The target is a lipoprotein from Aquimarina.

Target sequence: MIDLRIKTKNTPLVILIFFLISLGCKNNQEKSSYLKTFYVKNPKVNERNVGKIIFDSELDTIKTGEKDLKSTTLFLGKFKSIHTIKELEQMHQSLDTFGFIEKRNDTIYFDYEFDKLGTFYLDGYIEEKVFLDNYYKNGKSRLITNQIKISKKVKVIEK

Starting minibinder sequence: MKAFRFRTRKSDSKLLADLIFELEMYAENGRSKESIKKLIRVVIKAVEGEIEYERFQQDVDAD

Predicted complex (target, then binder):
Amino acid sequence: MIDLRIKTKNTPLVILIFFLISLGCKNNQEKSSYLKTFYVKNPKVNERNVGKIIFDSELDTIKTGEKDLKSTTLFLGKFKSIHTIKELEQMHQSLDTFGFIEKRNDTIYFDYEFDKLGTFYLDGYIEEKVFLDNYYKNGKSRLITNQIKISKKVKVIEK
Amino acid sequence: MKAFRFRTRKSDSKLLADLIFELEMYAENGRSKESIKKLIRVVIKAVEGEIEYERFQQDVDAD
Repeated sequence: MIDLRIKTKNTPLVILIFFLISLGCKNNQEKSSYLKTFYVKNPKVNERNVGKIIFDSELDTIKTGEKDLKSTTLFLGKFKSIHTIKELEQMHQSLDTFGFIEKRNDTIYFDYEFDKLGTFYLDGYIEEKVFLDNYYKNGKSRLITNQIKISKKVKVIEK
Repeated sequence: MKAFRFRTRKSDSKLLADLIFELEMYAENGRSKESIKKLIRVVIKAVEGEIEYERFQQDVDAD
């Protein structure tokens, strides 16, 4: 757990947050380091399936109190191509949502079903959000959002 | 490609649009009244200009 409230009194907040992000970047990770599992069973047409995503939460260790908010949401669509997060944000109305509020978990379950044969993508992003009420000395609140792009190619076959 | 980006939001309208969309989703998905009240408080703080907002993206792959 990181107590950012103490550090911001003596240093610019931007520098502290950048330092924490740099530590993650210093691991020189690899793309899959924050996405441990994206499990999708090969779907058959008109068959409902449940999948799961297991990911490394960047924000899970932030301690929250009663007036704070912590949430994790998966925005997921069925498309013939992969999109950027920016594009997906512009089409939120076309996305399914899954996830939880106030529950800290690195696992998100989702369901999917296809009504046509062929190759598609389960395409979307995970959005972690932490709101810290009255976090700063001047009474301002802090909102941190982390977005993780995900995509999985699927082949839909006959029953 | 690993792209761990640090990005600060420059526009209050973008933040508000994002929060309003999430409030719509809470309402449409039958979230608890308590959860909705919490998100409404966040929206109010954003309207009042009382939030320091930080956004990060892990958009690591081009197609």

Every structure here is a computed model of binder and target together, and every outcome is a prediction from those models, not a measurement.

Round 1 makes two mutations in the binder, Y26D and E54Q. Y26, in helix 1, rests against the target's I101, while E54, in strand 2, forms a salt bridge with target R142 and backbone hydrogen bonds with target L143 and T145. The pair is expected to hurt badly, so the starting design remains the current lead. The variant cannot be placed reliably on the target. Losing the aromatic ring, the charge pair or both may be responsible.

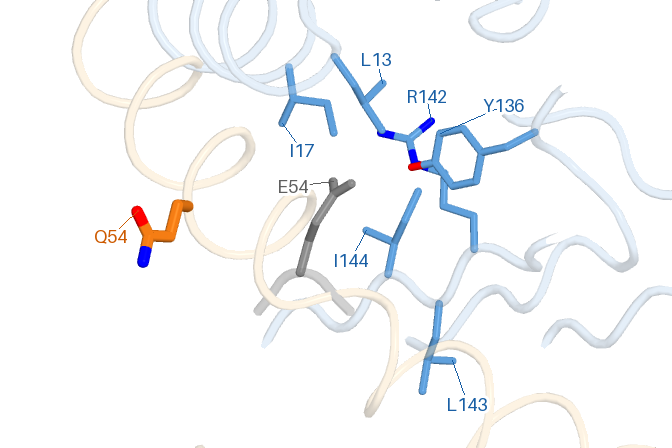
E54Q overlaid on the earlier pose near target R142 and I144, with the old side chain gray, the new one orange and target residues blue. Only one of the repeated predictions is pictured each time, with dashes for its possible hydrogen bonds; only those that persist from model to model count as bonds in the text.

Round 2 tries M25L in helix 1 and R55W in strand 2. M25 touches target T97, and R55 pairs with target E89 and hydrogen-bonds to target Q147. This variant is expected to be a stronger binder and becomes the current lead. L25 reaches target F75 as well as T97, and W55 lies against target T145 and Q147, keeping the hydrogen bond. The pose shifts and binder K38 and R41 also lose salt bridges, so better packing seems to outweigh the lost charge pairs.

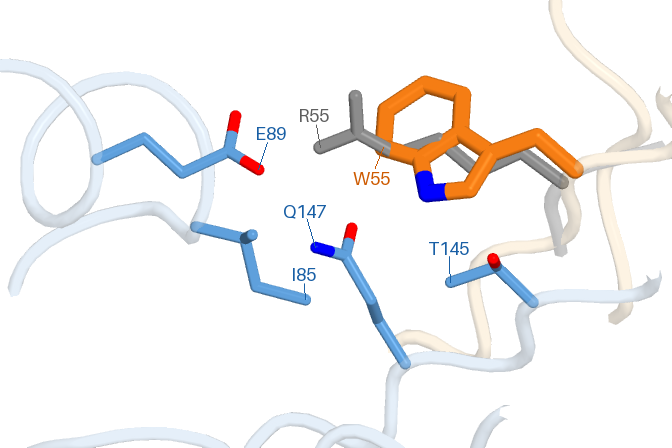
R55W beside target I85, E89, T145 and Q147.

Round 3 combines F21Y and Q57L. F21, in helix 1, sits against target F75 and H92; Q57, in strand 2, touches target I85 and hydrogen-bonds to target Q147. A weaker binder is expected, and neither mutation is kept. Y21 loses contact with F75, while L57 packs against both target neighbors but has no side-chain hydrogen bond. Either loss could matter.

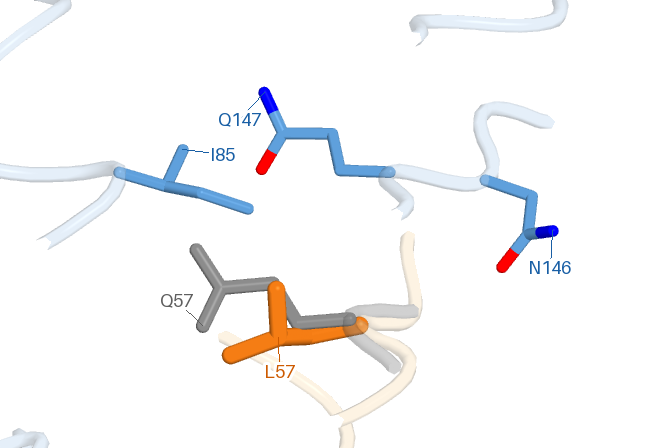
Q57L with target I85, N146 and Q147.

In round 4 the mutations are K45F and Q58I. K45, in helix 2, forms a salt bridge with target D133 and hydrogen bonds with target N134 and S141. Q58, in strand 2, contacts target Y34, N146 and I148. Together they are expected to hurt severely and are dropped. No trustworthy pose emerges, but phenylalanine can make none of lysine's polar bonds, which is a plausible cause.

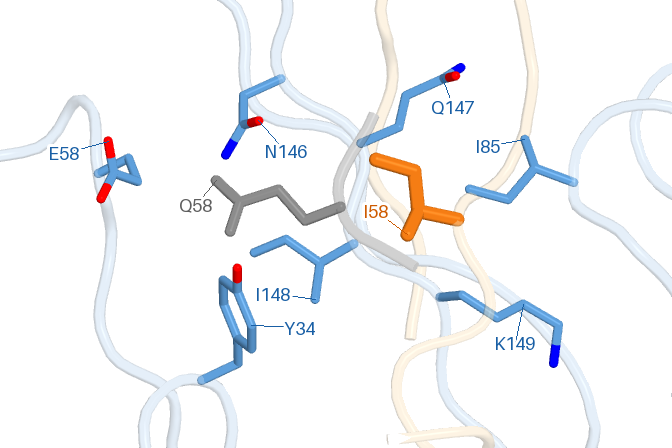
Q58I overlaid on the earlier pose near target Y34, N146 and I148.

Round 5 tests M1Q and F56Y. The terminal M1 has no stable partner, while F56, in strand 2, leans on target I144. The changes are expected to help, and both join the current lead. Q1 only grazes target K31. Y56 keeps its backbone bonds and adds contact with target N146, a polar neighbor that may suit tyrosine. Binder R41 also regains its salt bridge to target D133, so the benefit may be partly indirect.

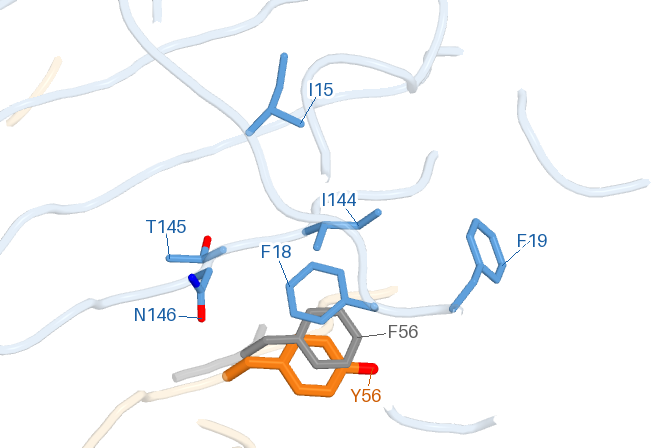
F56Y next to target I144, T145 and N146.

Round 6 brings E22N, V42A and V60I. E22, in helix 1, bonds to target S71 and K129 but lies near the like-charged target E127. V42, in helix 2, touches target F131, and V60, in strand 2, brushes target K149. The result is expected to be a stronger binder, and all three carry forward. N22 still touches K129, A42 still meets F131, and I60 has no steady contact. Binder Y26 now engages target L69 and S71, although binder K45 loses its salt bridge. Relief of repulsion near E127 is one possible explanation.

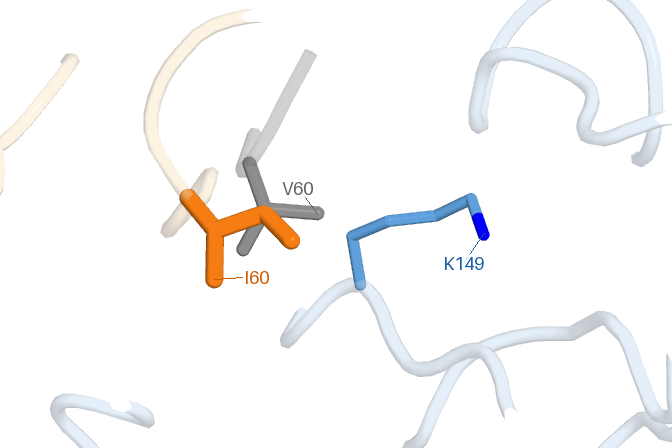
V60I and target K149.

Round 7 introduces S35P, R41W and E54Y. In helix 2, S35 skims target L69 and E102, and R41 lies on target F131 while pairing with target D133. E54 pairs with target R142. A much weaker binder is expected, leaving the current lead unchanged. Without a dependable pose, only general chemistry offers clues: the aromatic residues cannot form those salt bridges, and proline may disturb the helix.

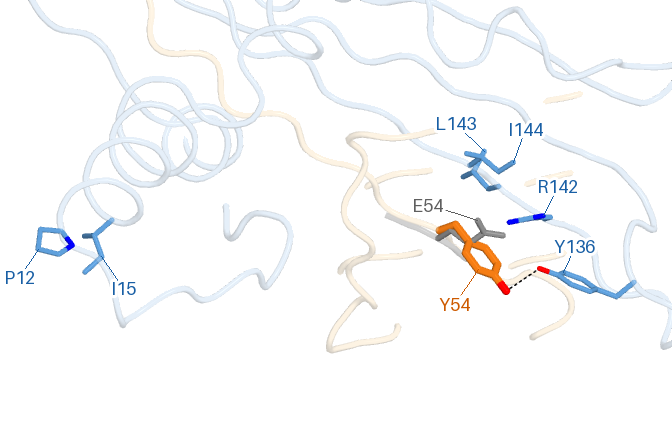
E54Y overlaid on the earlier pose near target Y136, R142 and I144.

Round 8 pairs D18S with Q57H. D18, in helix 1, forms a salt bridge with target K129 close to target E127; Q57 contacts target I85 and Q147. These mutations are expected to hurt greatly and are discarded. S18 makes only a hydrogen bond to K129, H57 has no lasting contact, and binder F21 and L25 lose target H92 and F75, respectively. The salt bridge may hold helix 1 in place despite the nearby negative charge.

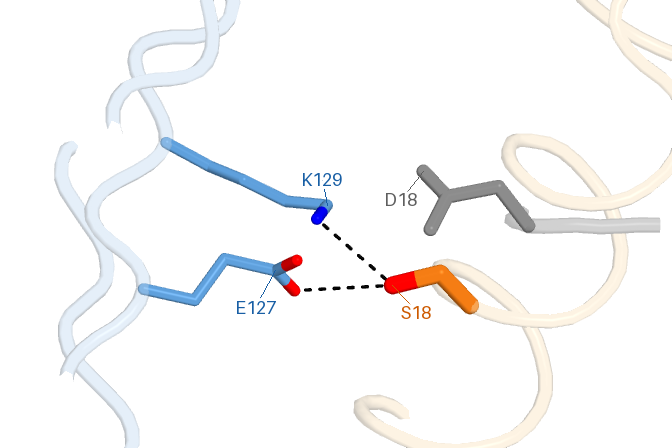
D18S with target E127 and K129.

Round 9 applies F21Y, Y53T and W55R. F21 rests on target F75 and H92, Y53 of strand 2 on target L143, and W55 on target T145 and Q147. The variant is expected to be a far weaker binder and is set aside. Yet Y21 adds a hydrogen bond to target T97, T53 still touches L143, and R55 bonds to target E89 and Q147. Binder K14 replaces binder K10 as a partner of E89. Removing two large rings from the strand may cost more than the new polar bonds return.

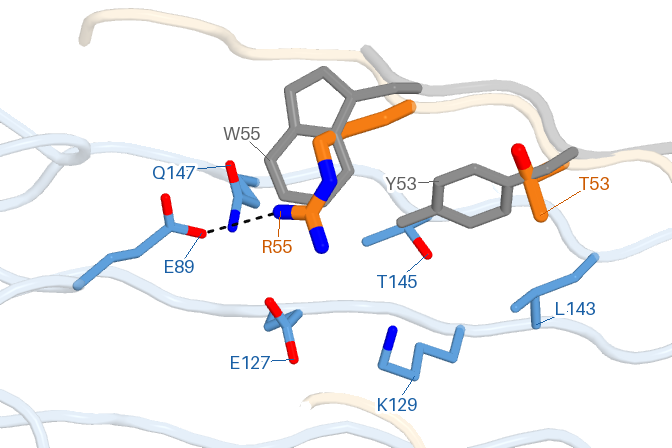
W55R and Y53T near target E89, L143, T145 and Q147.

Round 10 makes F4M and I51H. F4, in strand 1, has no regular target contact, whereas I51, in strand 2, nestles among target F131, S141 and L143. The pair is expected to hurt a great deal, and the current lead stands. M4 likewise finds no partner. H51 leaves F131 and L143 and merely grazes target K140 and S141, and binder K10 loses target E89. A polar ring probably suits this hydrophobic patch poorly.

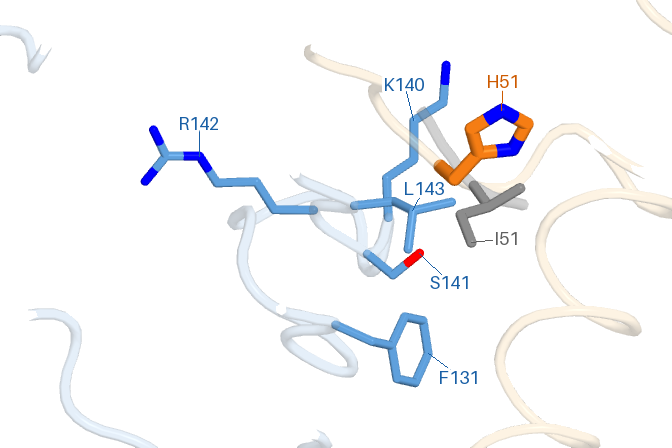
I51H with target F131, K140, S141 and L143.

Round 11 tries K45N and G49E. K45 hydrogen-bonds to target N134 and the backbone of target G139, and the loop residue G49 lightly touches target K140. The design is expected to be a much weaker binder and is not kept. Its placement on the target is uncertain. Asparagine may be too short to reach lysine's partners, or the loop may need glycine's flexibility.

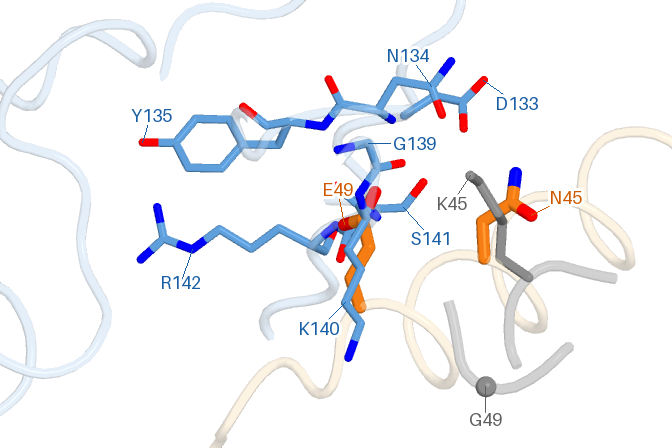
K45N and G49E overlaid on the earlier pose near target N134, G139 and K140.

Round 12 combines R41K with W55R. R41 contacts target F131 and D133, and W55 covers target T145 and Q147. The combination is expected to hurt sharply, so both are dropped. K41 preserves the salt bridge to D133, while R55 pairs with target E89 and binder K10 loses that partner. Competition for E89 and reduced packing may contribute, though the contacts do not fully explain so large an effect.

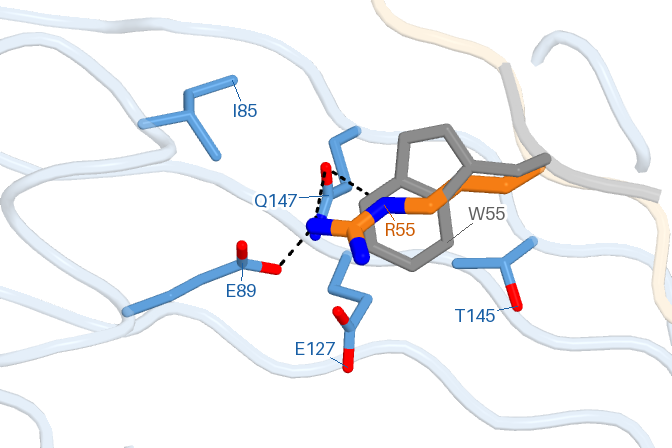
W55R beside target E89, T145 and Q147.

Round 13 tests W55R with Q58I. W55 lies on target T145 and Q147; Q58 touches target Y34 and I148 and hydrogen-bonds to target N146. Predicted binding is essentially unchanged, and the current lead stays. R55 again bonds to target E89 and Q147, this time without displacing binder K10. I58 gives up the side-chain hydrogen bond but retains the packing and backbone bonds. Isoleucine seems tolerated here, which points toward K45F as the problem in round 4.

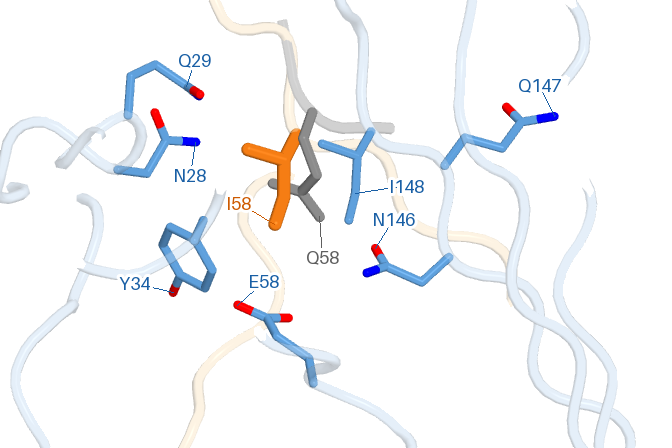
Q58I among target Y34, N146 and I148.

Round 14 introduces Q1S and K38Y. Q1 has no settled contact, while K38, in helix 2, hydrogen-bonds to the backbone of target E66 and D68 and lies along target K67 through L69. The mutations are expected to hurt and are left behind. S1 just reaches target E30. Y38 keeps only E66 and K67, and binder Y26 loses L69. A flexible lysine probably fits this target loop better than a rigid ring does.

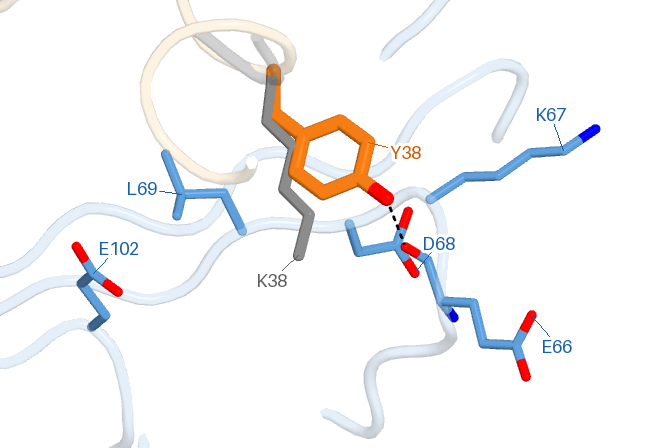
K38Y with target E66, K67, D68 and L69.

Round 15 joins Q57H and Q58I. Q57 contacts target I85 and Q147, and Q58 contacts target Y34, N146 and I148. A stronger binder is expected, and this becomes the current lead. Unlike in round 8, H57 retains the packing and the hydrogen bond to Q147, while I58 packs against all three of glutamine's partners. Isoleucine's preference for strands may help, although the contacts change too little to settle the cause. The result also casts suspicion on D18S in round 8.

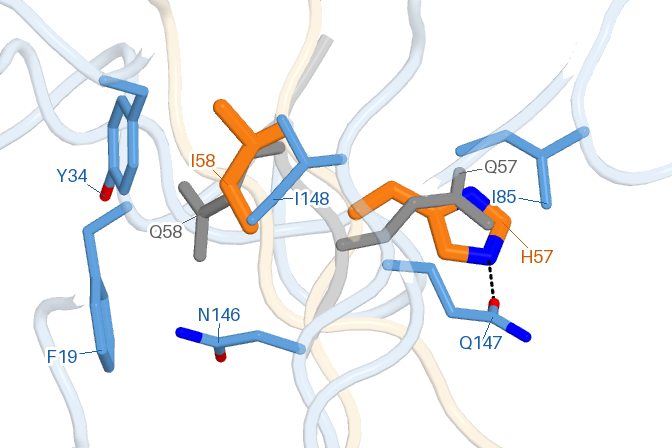
Q57H and Q58I near target Y34, I85, Q147 and I148.

Round 16 makes E52K and Y56W in strand 2. E52 touches target Y136 and forms a salt bridge with target K140; Y56 rests on target I144 and N146. The pair is expected to hurt heavily and is rejected. K52 loses the salt bridge, and although W56 also reaches target L59, the shifted pose costs binder K10, W55 and I58 contacts. Charge reversal beside K140 is a likely cause, but tryptophan's bulk may contribute.

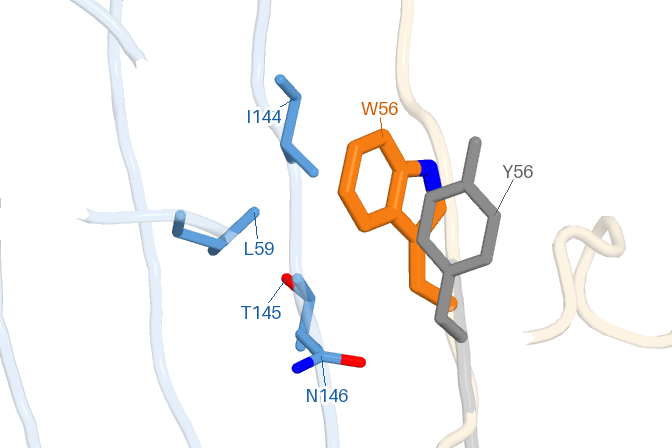
Y56W with target L59, I144 and N146.

The best design overall comes from round 15. It carries M1Q, E22N, M25L, V42A, R55W, F56Y, Q57H, Q58I and V60I, has a confidently modeled interface, and is expected to be a far stronger binder than the starting design.

Final sequence: QKAFRFRTRKSDSKLLADLIFNLELYAENGRSKESIKKLIRAVIKAVEGEIEYEWYHIDIDAD

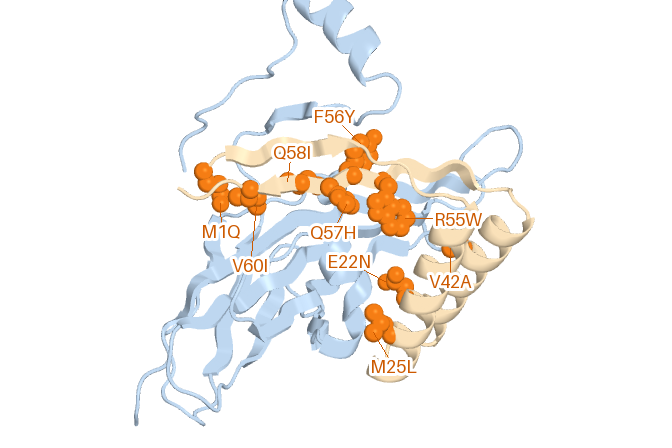
The whole final complex, with the target pale blue, the binder pale orange and side chains that differ from the start as orange spheres.

Against this target, the predictions favor a binder whose residues 50 to 58 pair, backbone to backbone, with the target strand from S141 to K149. Along that stretch they favor a hydrophobic I51 against target F131 and L143, acidic E52 and E54 facing target K140 and R142, and aromatic rings at 53, 55 and 56, though arginine at 55 is tolerated in one combination. Binder position 57 seems to need a side chain that both packs and hydrogen-bonds, with histidine there and isoleucine at 58 doing best together.

On the binder's helices, the predictions favor nonpolar F21 and L25 against target F75, an acidic D18 for target K129, and long, positive side chains at 38, 41 and 45 for the target loops around D68 and D133. A neutral residue at 22 and a small one at 42 fit well. Because mutations always come in groups, the warnings are inferences: avoid removing or reversing the binder's charges at 18, 38, 41, 45, 52 and 54, putting a polar residue at 51, adding a hydroxyl at 21, or shifting the pose so that binder K10 loses target E89.